Researcher: The target, a DUF2155 domain-containing protein, mixes greasy and charged side chains across its strands and loops. How does a minibinder cover the former without stranding the latter away from water?

The target sequence is: MIRKLCLGLALLAAPLQAQEATNTGTGAVLRGLDKLTGRAYDIEMRAGETAQFARTEISLQECRYPEGDPAGDAFAFLTVREAGNAEPVFRGWMIASSPALNAMDHQRYDVWVLRCTTS

The starting binder is: QKIKEVSPEEALKEVAKRYKARLSKDPFGKKVYKKLQKAFGGDSRKIILLYEFLKNNPSILKNPKKVDKLIKYAKEHPDEFFKPLEEALKKQ

Predicted starting complex, target first:
């Protein structure tokens, strides 16, 4: 009896901590940087596409954004490979609002997410 | 996909924002970023190269006196400091 009431309260707390309501975008706008030249680029691509940026290949699996605020943040799952190398230099989630979290570690190039697209 | 170069002005702003955030991840990095911005704020390439150097040399990053010496050296001898870093990047 009392144990079931405590479990109900614990379940309410857990969703508030673990959950942010998000929707799936149709793609993303990424930013690429060539560290040698200091030149930056916008890279617009659809989910499921692979784009070429210099000697890297960028695969966008998914871009998620906060429900009701598509410009508020972006969560993109990216895989980045160098040309001719099967092992990725980056694979994981990037967060537009947290540019230092899960940053790509590459000596010459940098890539990050700016926003999801929705159309 | 579409790829479009952003203006140099926008690139400078974005590099400043991104590398400030990345340096601030380290407890000493916020003060170091301010020093880099003061010394090289109009030159995104130099800020990028110094960030990558400091990332690979954490004993310097964590020592304010060594950071000051590094920045002074890079300002006074830019070719000696930056050209080897640029040459290494050209091989990537």
């Amino acid at each position: 009896m009392i144990r079931k009431l405590c479990l109900g309260l614990a379940l309410l707390a857990a969703p508030l901590q673990a959950q942010e309501a998000t929707n799936t975008g149709t793609g993303a706008v990424l930013r690429g940087l060539d560290k040698l030249t200091g030149r930056a680029y916008d890279i617009e691509m659809r989910a499921g596409e692979t784009a070429q940026f210099a000697r890297t290949e960028i695969s966008l699996q998914e871009c998620r954004y906060p429900e009701g605020d598509p410009a508020g943040d972006a969560f993109a799952f990216l895989t980045v490979r160098e040309a001719g190398n099967a092992e990725p230099v980056f694979r994981g989630w990037m967060i537009a609002s947290s540019p230092a979290l899960n940053a790509m570690d590459h000596q010459r190039y940098d890539v990050w997410v700016l926003r999801c697209t929705t159309s | 996909q579409k790829i479009k170069e952003v203006s140099p002005e926008e690139a400078l702003k974005e590099v400043a924002k991104r590398y400030k955030a990345r340096l601030s991840k380290d407890p000493f990095g916020k003060k170091v970023y301010k020093k880099l911005q003061k010394a090289f704020g109009g030159d995104s390439r130099k800020i990028i190269l110094l960030y990558e150097f400091l990332k690979n040399n954490p004993s310097i990053l964590k020592n304010p006196k060594k950071v000051d010496k590094l920045i002074k050296y890079a300002k006074e001898h830019p070719d000696e400091f930056f050209k080897p870093l640029e040459e290494a990047l050209k091989k990537q």

Modeller: Every structure and binding change I describe is a computed prediction, not an experimental observation. I mark the target's residues as such; all others are the binder's. Each mutant is compared with the parent sequence, the best design so far.

Researcher: What does E5P do in the N-terminal loop?

Modeller: Predicted binding is essentially unchanged, so it is not adopted. Proline still rests against target Y41 but loses the salt bridge to target R39, suggesting that this pair adds little net benefit.

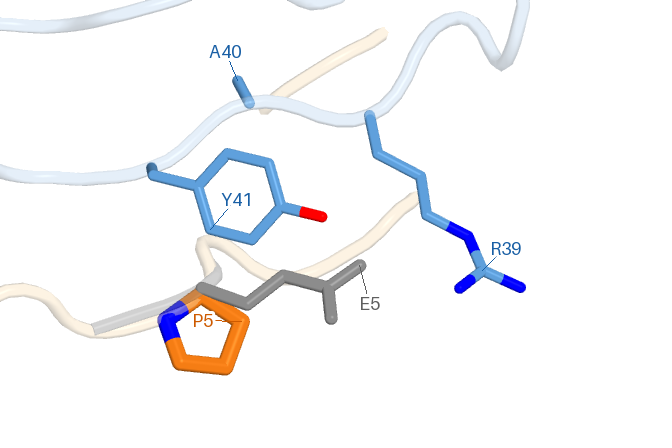
E5P beside target R39, A40 and Y41, with the old side chain gray, the new one orange and target residues blue. Each close-up shows one of several predicted models, with close polar atoms joined by dashes; some don't hold up in repeat predictions, and the text doesn't count them.

Researcher: And E14M and K25Y in helix 1, with L89W in helix 6?

Modeller: Predicted binding is greatly reduced. M14 loses a salt bridge to target R31 and a hydrogen bond to target W112, Y25 loses a hydrogen bond to target A100, and W89 leaves target Q107 and R108. Any of these could contribute.

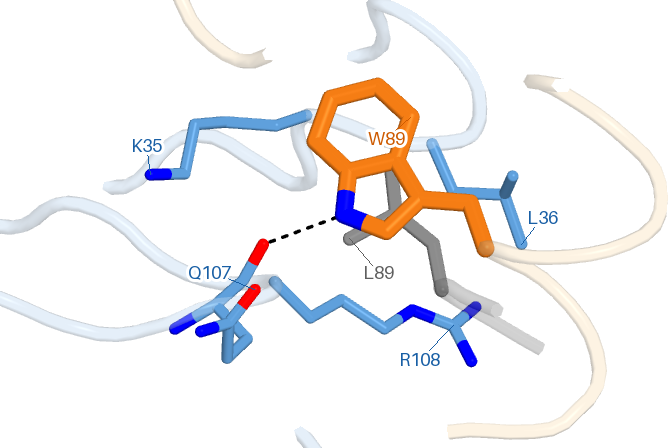
L89W with target K35, L36, Q107 and R108.

Researcher: What about E10H, R18K and L89I?

Modeller: They are predicted to impair binding. H10 replaces a salt bridge to target R31 with a hydrogen bond, K18 keeps its partners, and I89 no longer reaches target K35 or Q107. Weaker charge pairing and thinner packing are both plausible causes.

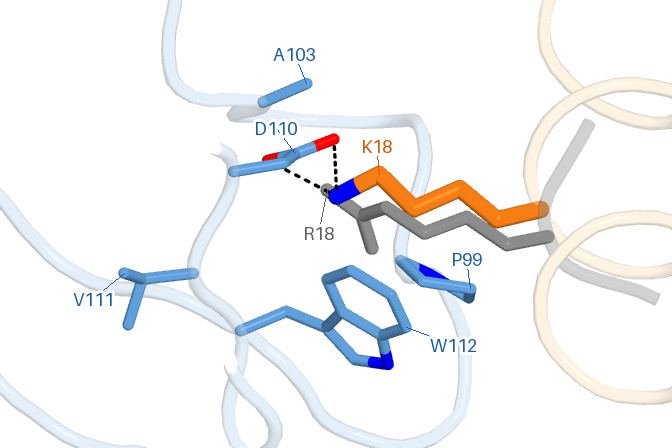
R18K near target P99, D110 and W112.

Researcher: L85A alone?

Modeller: Predicted binding is reduced. Neither side chain contacts the target steadily, but nearby L89 loses its contact with target Q107. L85 may help position helix 6.

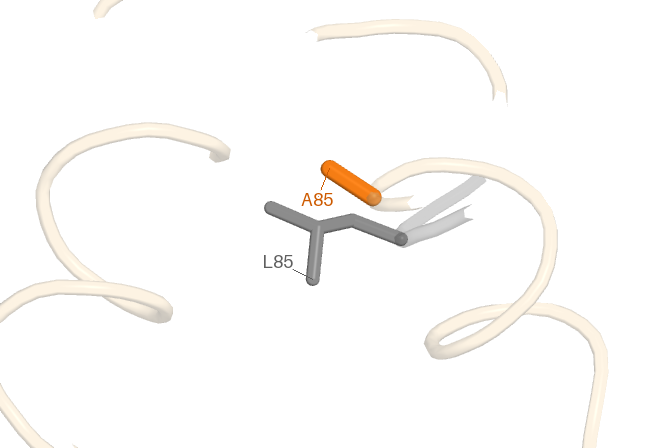
L85A, with no target residue close enough to draw.

Researcher: How about I48E in helix 3 with Q92W at the C-terminus?

Modeller: The pair is predicted to impair binding severely. E48 brings a charge against hydrophobic target L33, probably at a cost in shedding water. W92 keeps a hydrogen bond to target Q107, but its backbone loses one to target R55. Their effects cannot be separated.

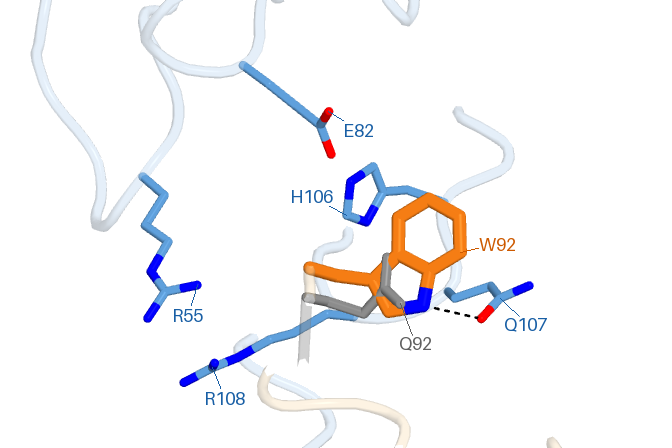
Q92W among target R55, H106, Q107 and R108.

Researcher: V6I with K25R?

Modeller: Predicted binding is about the same, and the parent sequence stays. I6 keeps the backbone pairing with target A40 and additionally touches target R31. Lost hydrogen bonds, from position 25 to target A100 and from E14 to target W112, may offset that.

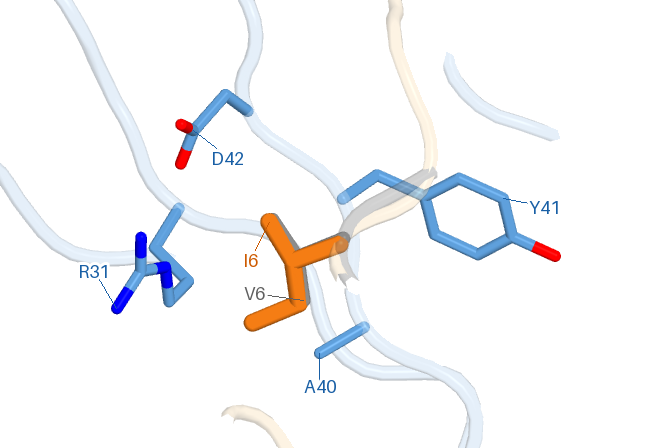
V6I with target R31, A40, Y41 and D42.

Researcher: What happens with L12Y, V15L and E52A?

Modeller: Predicted binding is improved, and this mutant becomes the parent sequence. In helix 1, L12 has no stable contact, whereas Y12 lies against target L33, K35 and G38 and hydrogen-bonds to the backbone of that lysine. L15 extends valine's contact with target L33 to target K35 and W112. In helix 3, A52 gives up a salt bridge to target K35 and touches target Q107. Fuller burial around target L33 is a likely benefit, though no single change can take the credit.

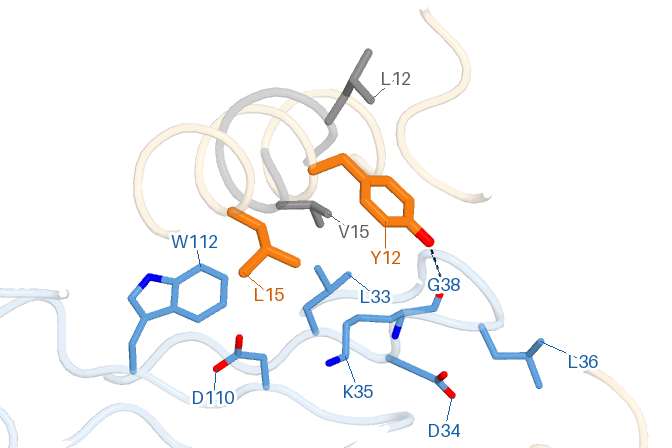
L12Y and V15L near target L33, K35, G38 and W112, with the old binder overlaid on the new pose.

Researcher: And P8H in helix 1?

Modeller: Predicted binding is sharply reduced. Proline sits against target G38, while histidine only grazes target R39. A compact, rigid ring probably suits this close approach to a glycine.

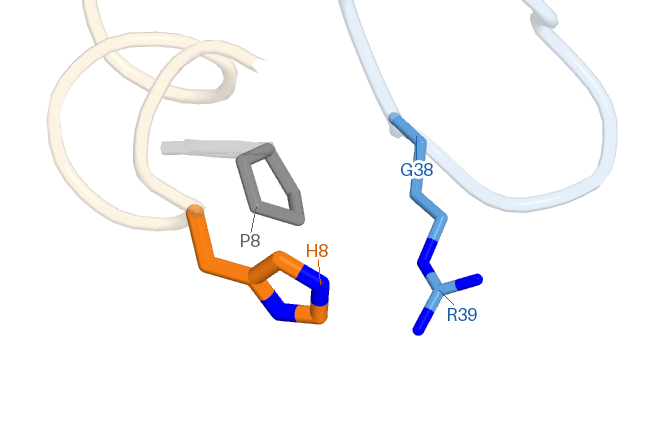
P8H beside target G38 and R39.

Researcher: What does E5P do in this parent sequence?

Modeller: Here it is predicted to improve binding, and it is kept. Again it retains target Y41 and loses the salt bridge to target R39, but now A11 also meets target L33. A stiffer loop may help seat the altered helix, although position 5's own contacts do not explain the difference.

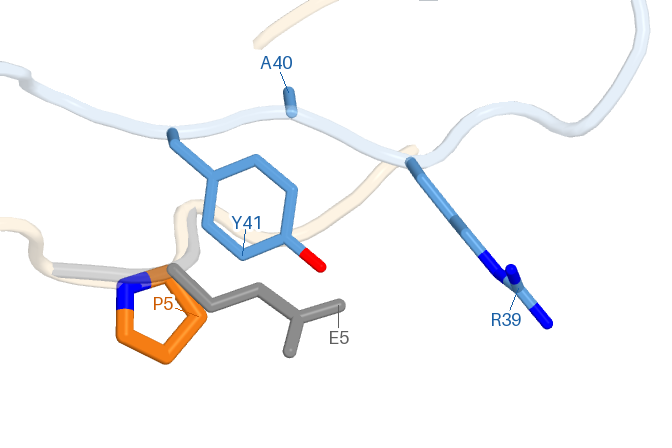
E5P with target R39, A40 and Y41.

Researcher: I3G together with N56H?

Modeller: Predicted binding is improved, and both carry forward. In helix 3, H56 keeps the contact with target Q107 and adds a hydrogen bond to target D105. G3 largely releases target Y41, while Q1 shifts onto target Y41 and F53. The new bond, the rearranged terminus or both could be responsible.

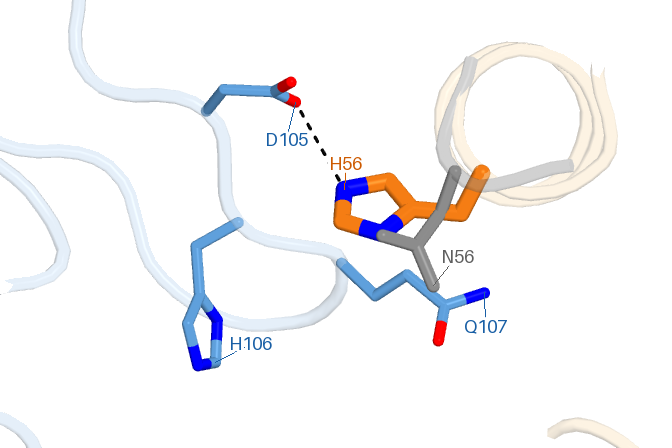
N56H beside target D105, H106 and Q107.

Researcher: What about A11E and K55H?

Modeller: Predicted binding is drastically reduced, and no reliable bound arrangement emerges. In the parent sequence, A11 touches target L33 and K55 touches target D105. Forcing a carboxylate against leucine is a reasonable suspect, but there are no dependable new contacts to confirm it.

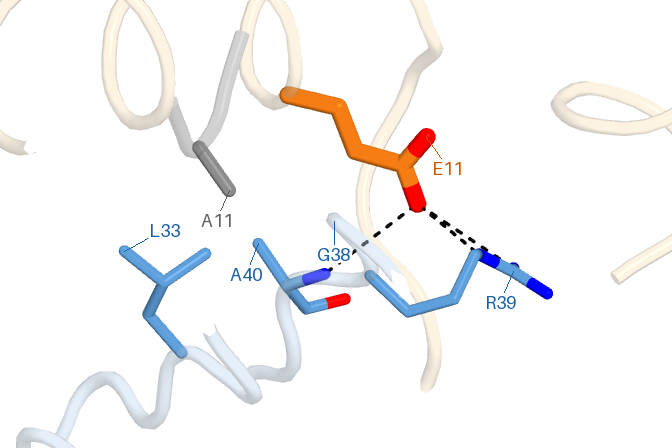
A11E with target L33, G38, R39 and A40.

Researcher: P8K with L89I?

Modeller: This mutant is predicted to impair binding. K8 adds a hydrogen bond to the backbone of target T37, but A11 and Y12 both come away from target L33. I89 also loses target Q107 and a backbone hydrogen bond to target R108, so either site could be at fault.

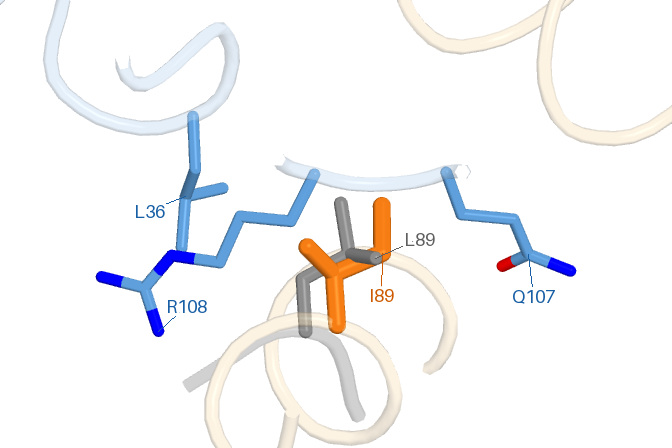
L89I near target L36, Q107 and R108.

Researcher: And K25L?

Modeller: Predicted binding is effectively unchanged, so K25 stays. Lysine only brushes target L101, and leucine settles against target A100 without evident benefit, suggesting a peripheral position.

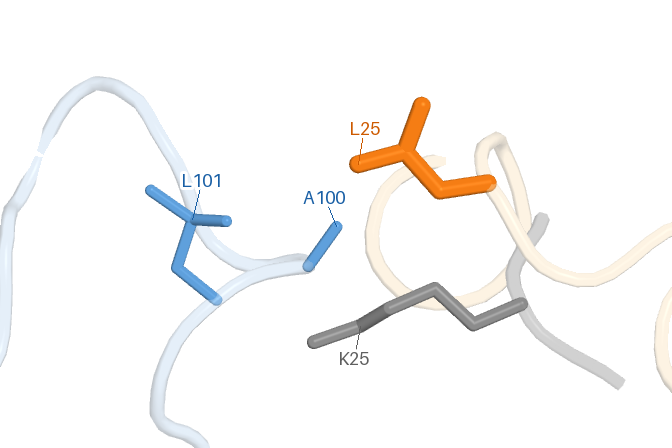
K25L beside target A100 and L101.

Researcher: What does P8K do by itself?

Modeller: Predicted binding is reduced even with L89 intact. Lysine still touches target G38 and bonds to target T37, but Y12 again loses target L33. As with histidine, replacing proline may disturb how helix 1 sits.

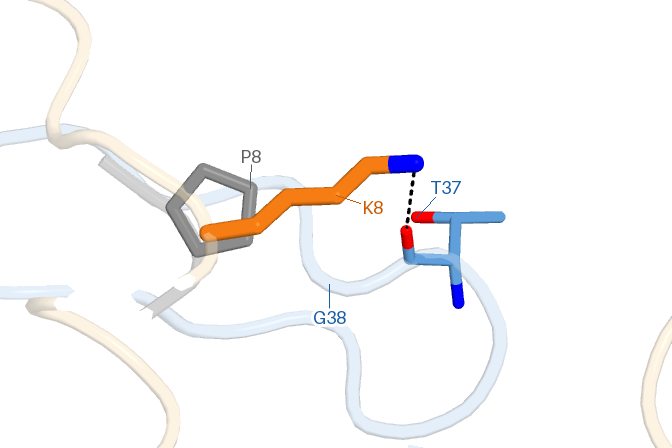
P8K with target T37 and G38.

Researcher: K25L combined with K55R?

Modeller: They leave predicted binding about level, and neither is retained. L25 meets target A100, and R55 turns a simple contact with target D105 into a salt bridge. The cost of desolvating those charges may cancel their attraction.

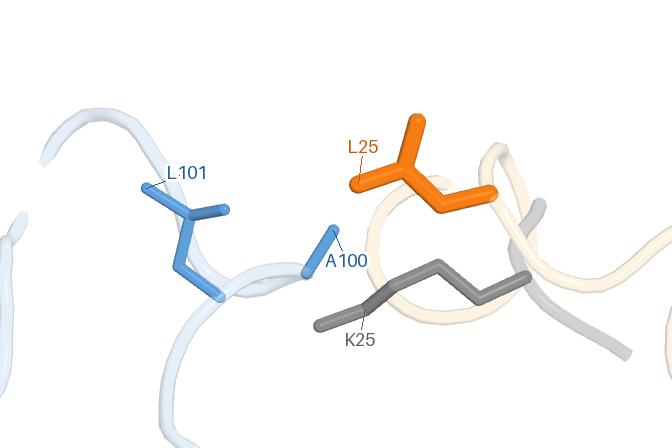
K25L near target A100 and L101.

Researcher: And R18K with R45Q?

Modeller: Together they are predicted to impair binding greatly. Yet K18 still touches target P99 and W112, and Q45 in helix 3 still bonds to the backbone of target L36. Elsewhere, Y19 loses its hydrogen bond to target K35 and K55 leaves target D105, but the contacts do not readily explain so large a drop.

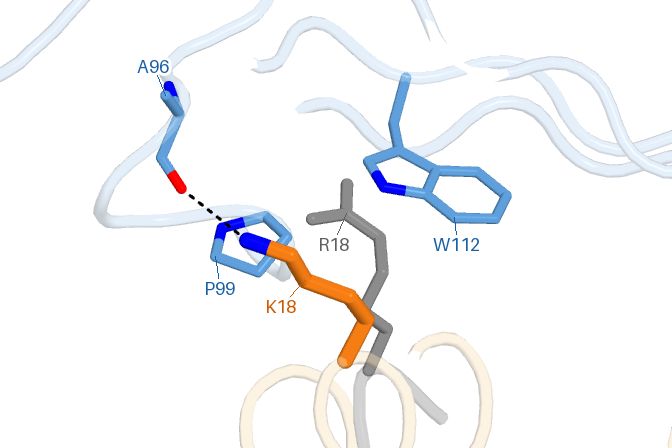
R18K with target A96, P99 and W112.

Researcher: Which design comes out best overall?

Modeller: The one carrying I3G, E5P, L12Y, V15L, E52A and N56H. Its predicted binding is greatly improved over the start, and its interface is modelled with confidence.

Its sequence is: QKGKPVSPEEAYKELAKRYKARLSKDPFGKKVYKKLQKAFGGDSRKIILLYAFLKHNPSILKNPKKVDKLIKYAKEHPDEFFKPLEEALKKQ

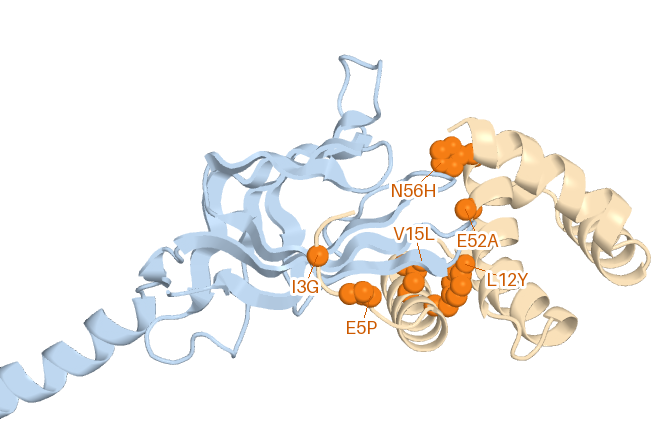
The final complex, with the target pale blue, the binder pale orange and side chains that differ from the start as orange spheres.

Researcher: So what does this target want from a binder?

Modeller: The predictions favor a nonpolar cover over target L33 and its neighbours: small A11, aromatic Y12 with its backbone-seeking hydroxyl, and aliphatic L15. They favor proline at 8 against target G38 and, once that cover is present, at 5, between the residues whose backbones pair with target A40 and D42.

Polar partners surround this centre in the best model. E10 and E14 pair with target R31, R22 with target D110, and H56 with target D105, while L89 and Q92 hold the target loop around R108. Position 25 tolerates arginine or leucine, and an extra salt bridge need not help.

The predictions argue against histidine or lysine at 8 and against trimming L85 to alanine. Less certainly, since these changes come in combinations, they disfavor acids at 11 or 48, tryptophan or isoleucine at 89, and replacing both R18 and R45.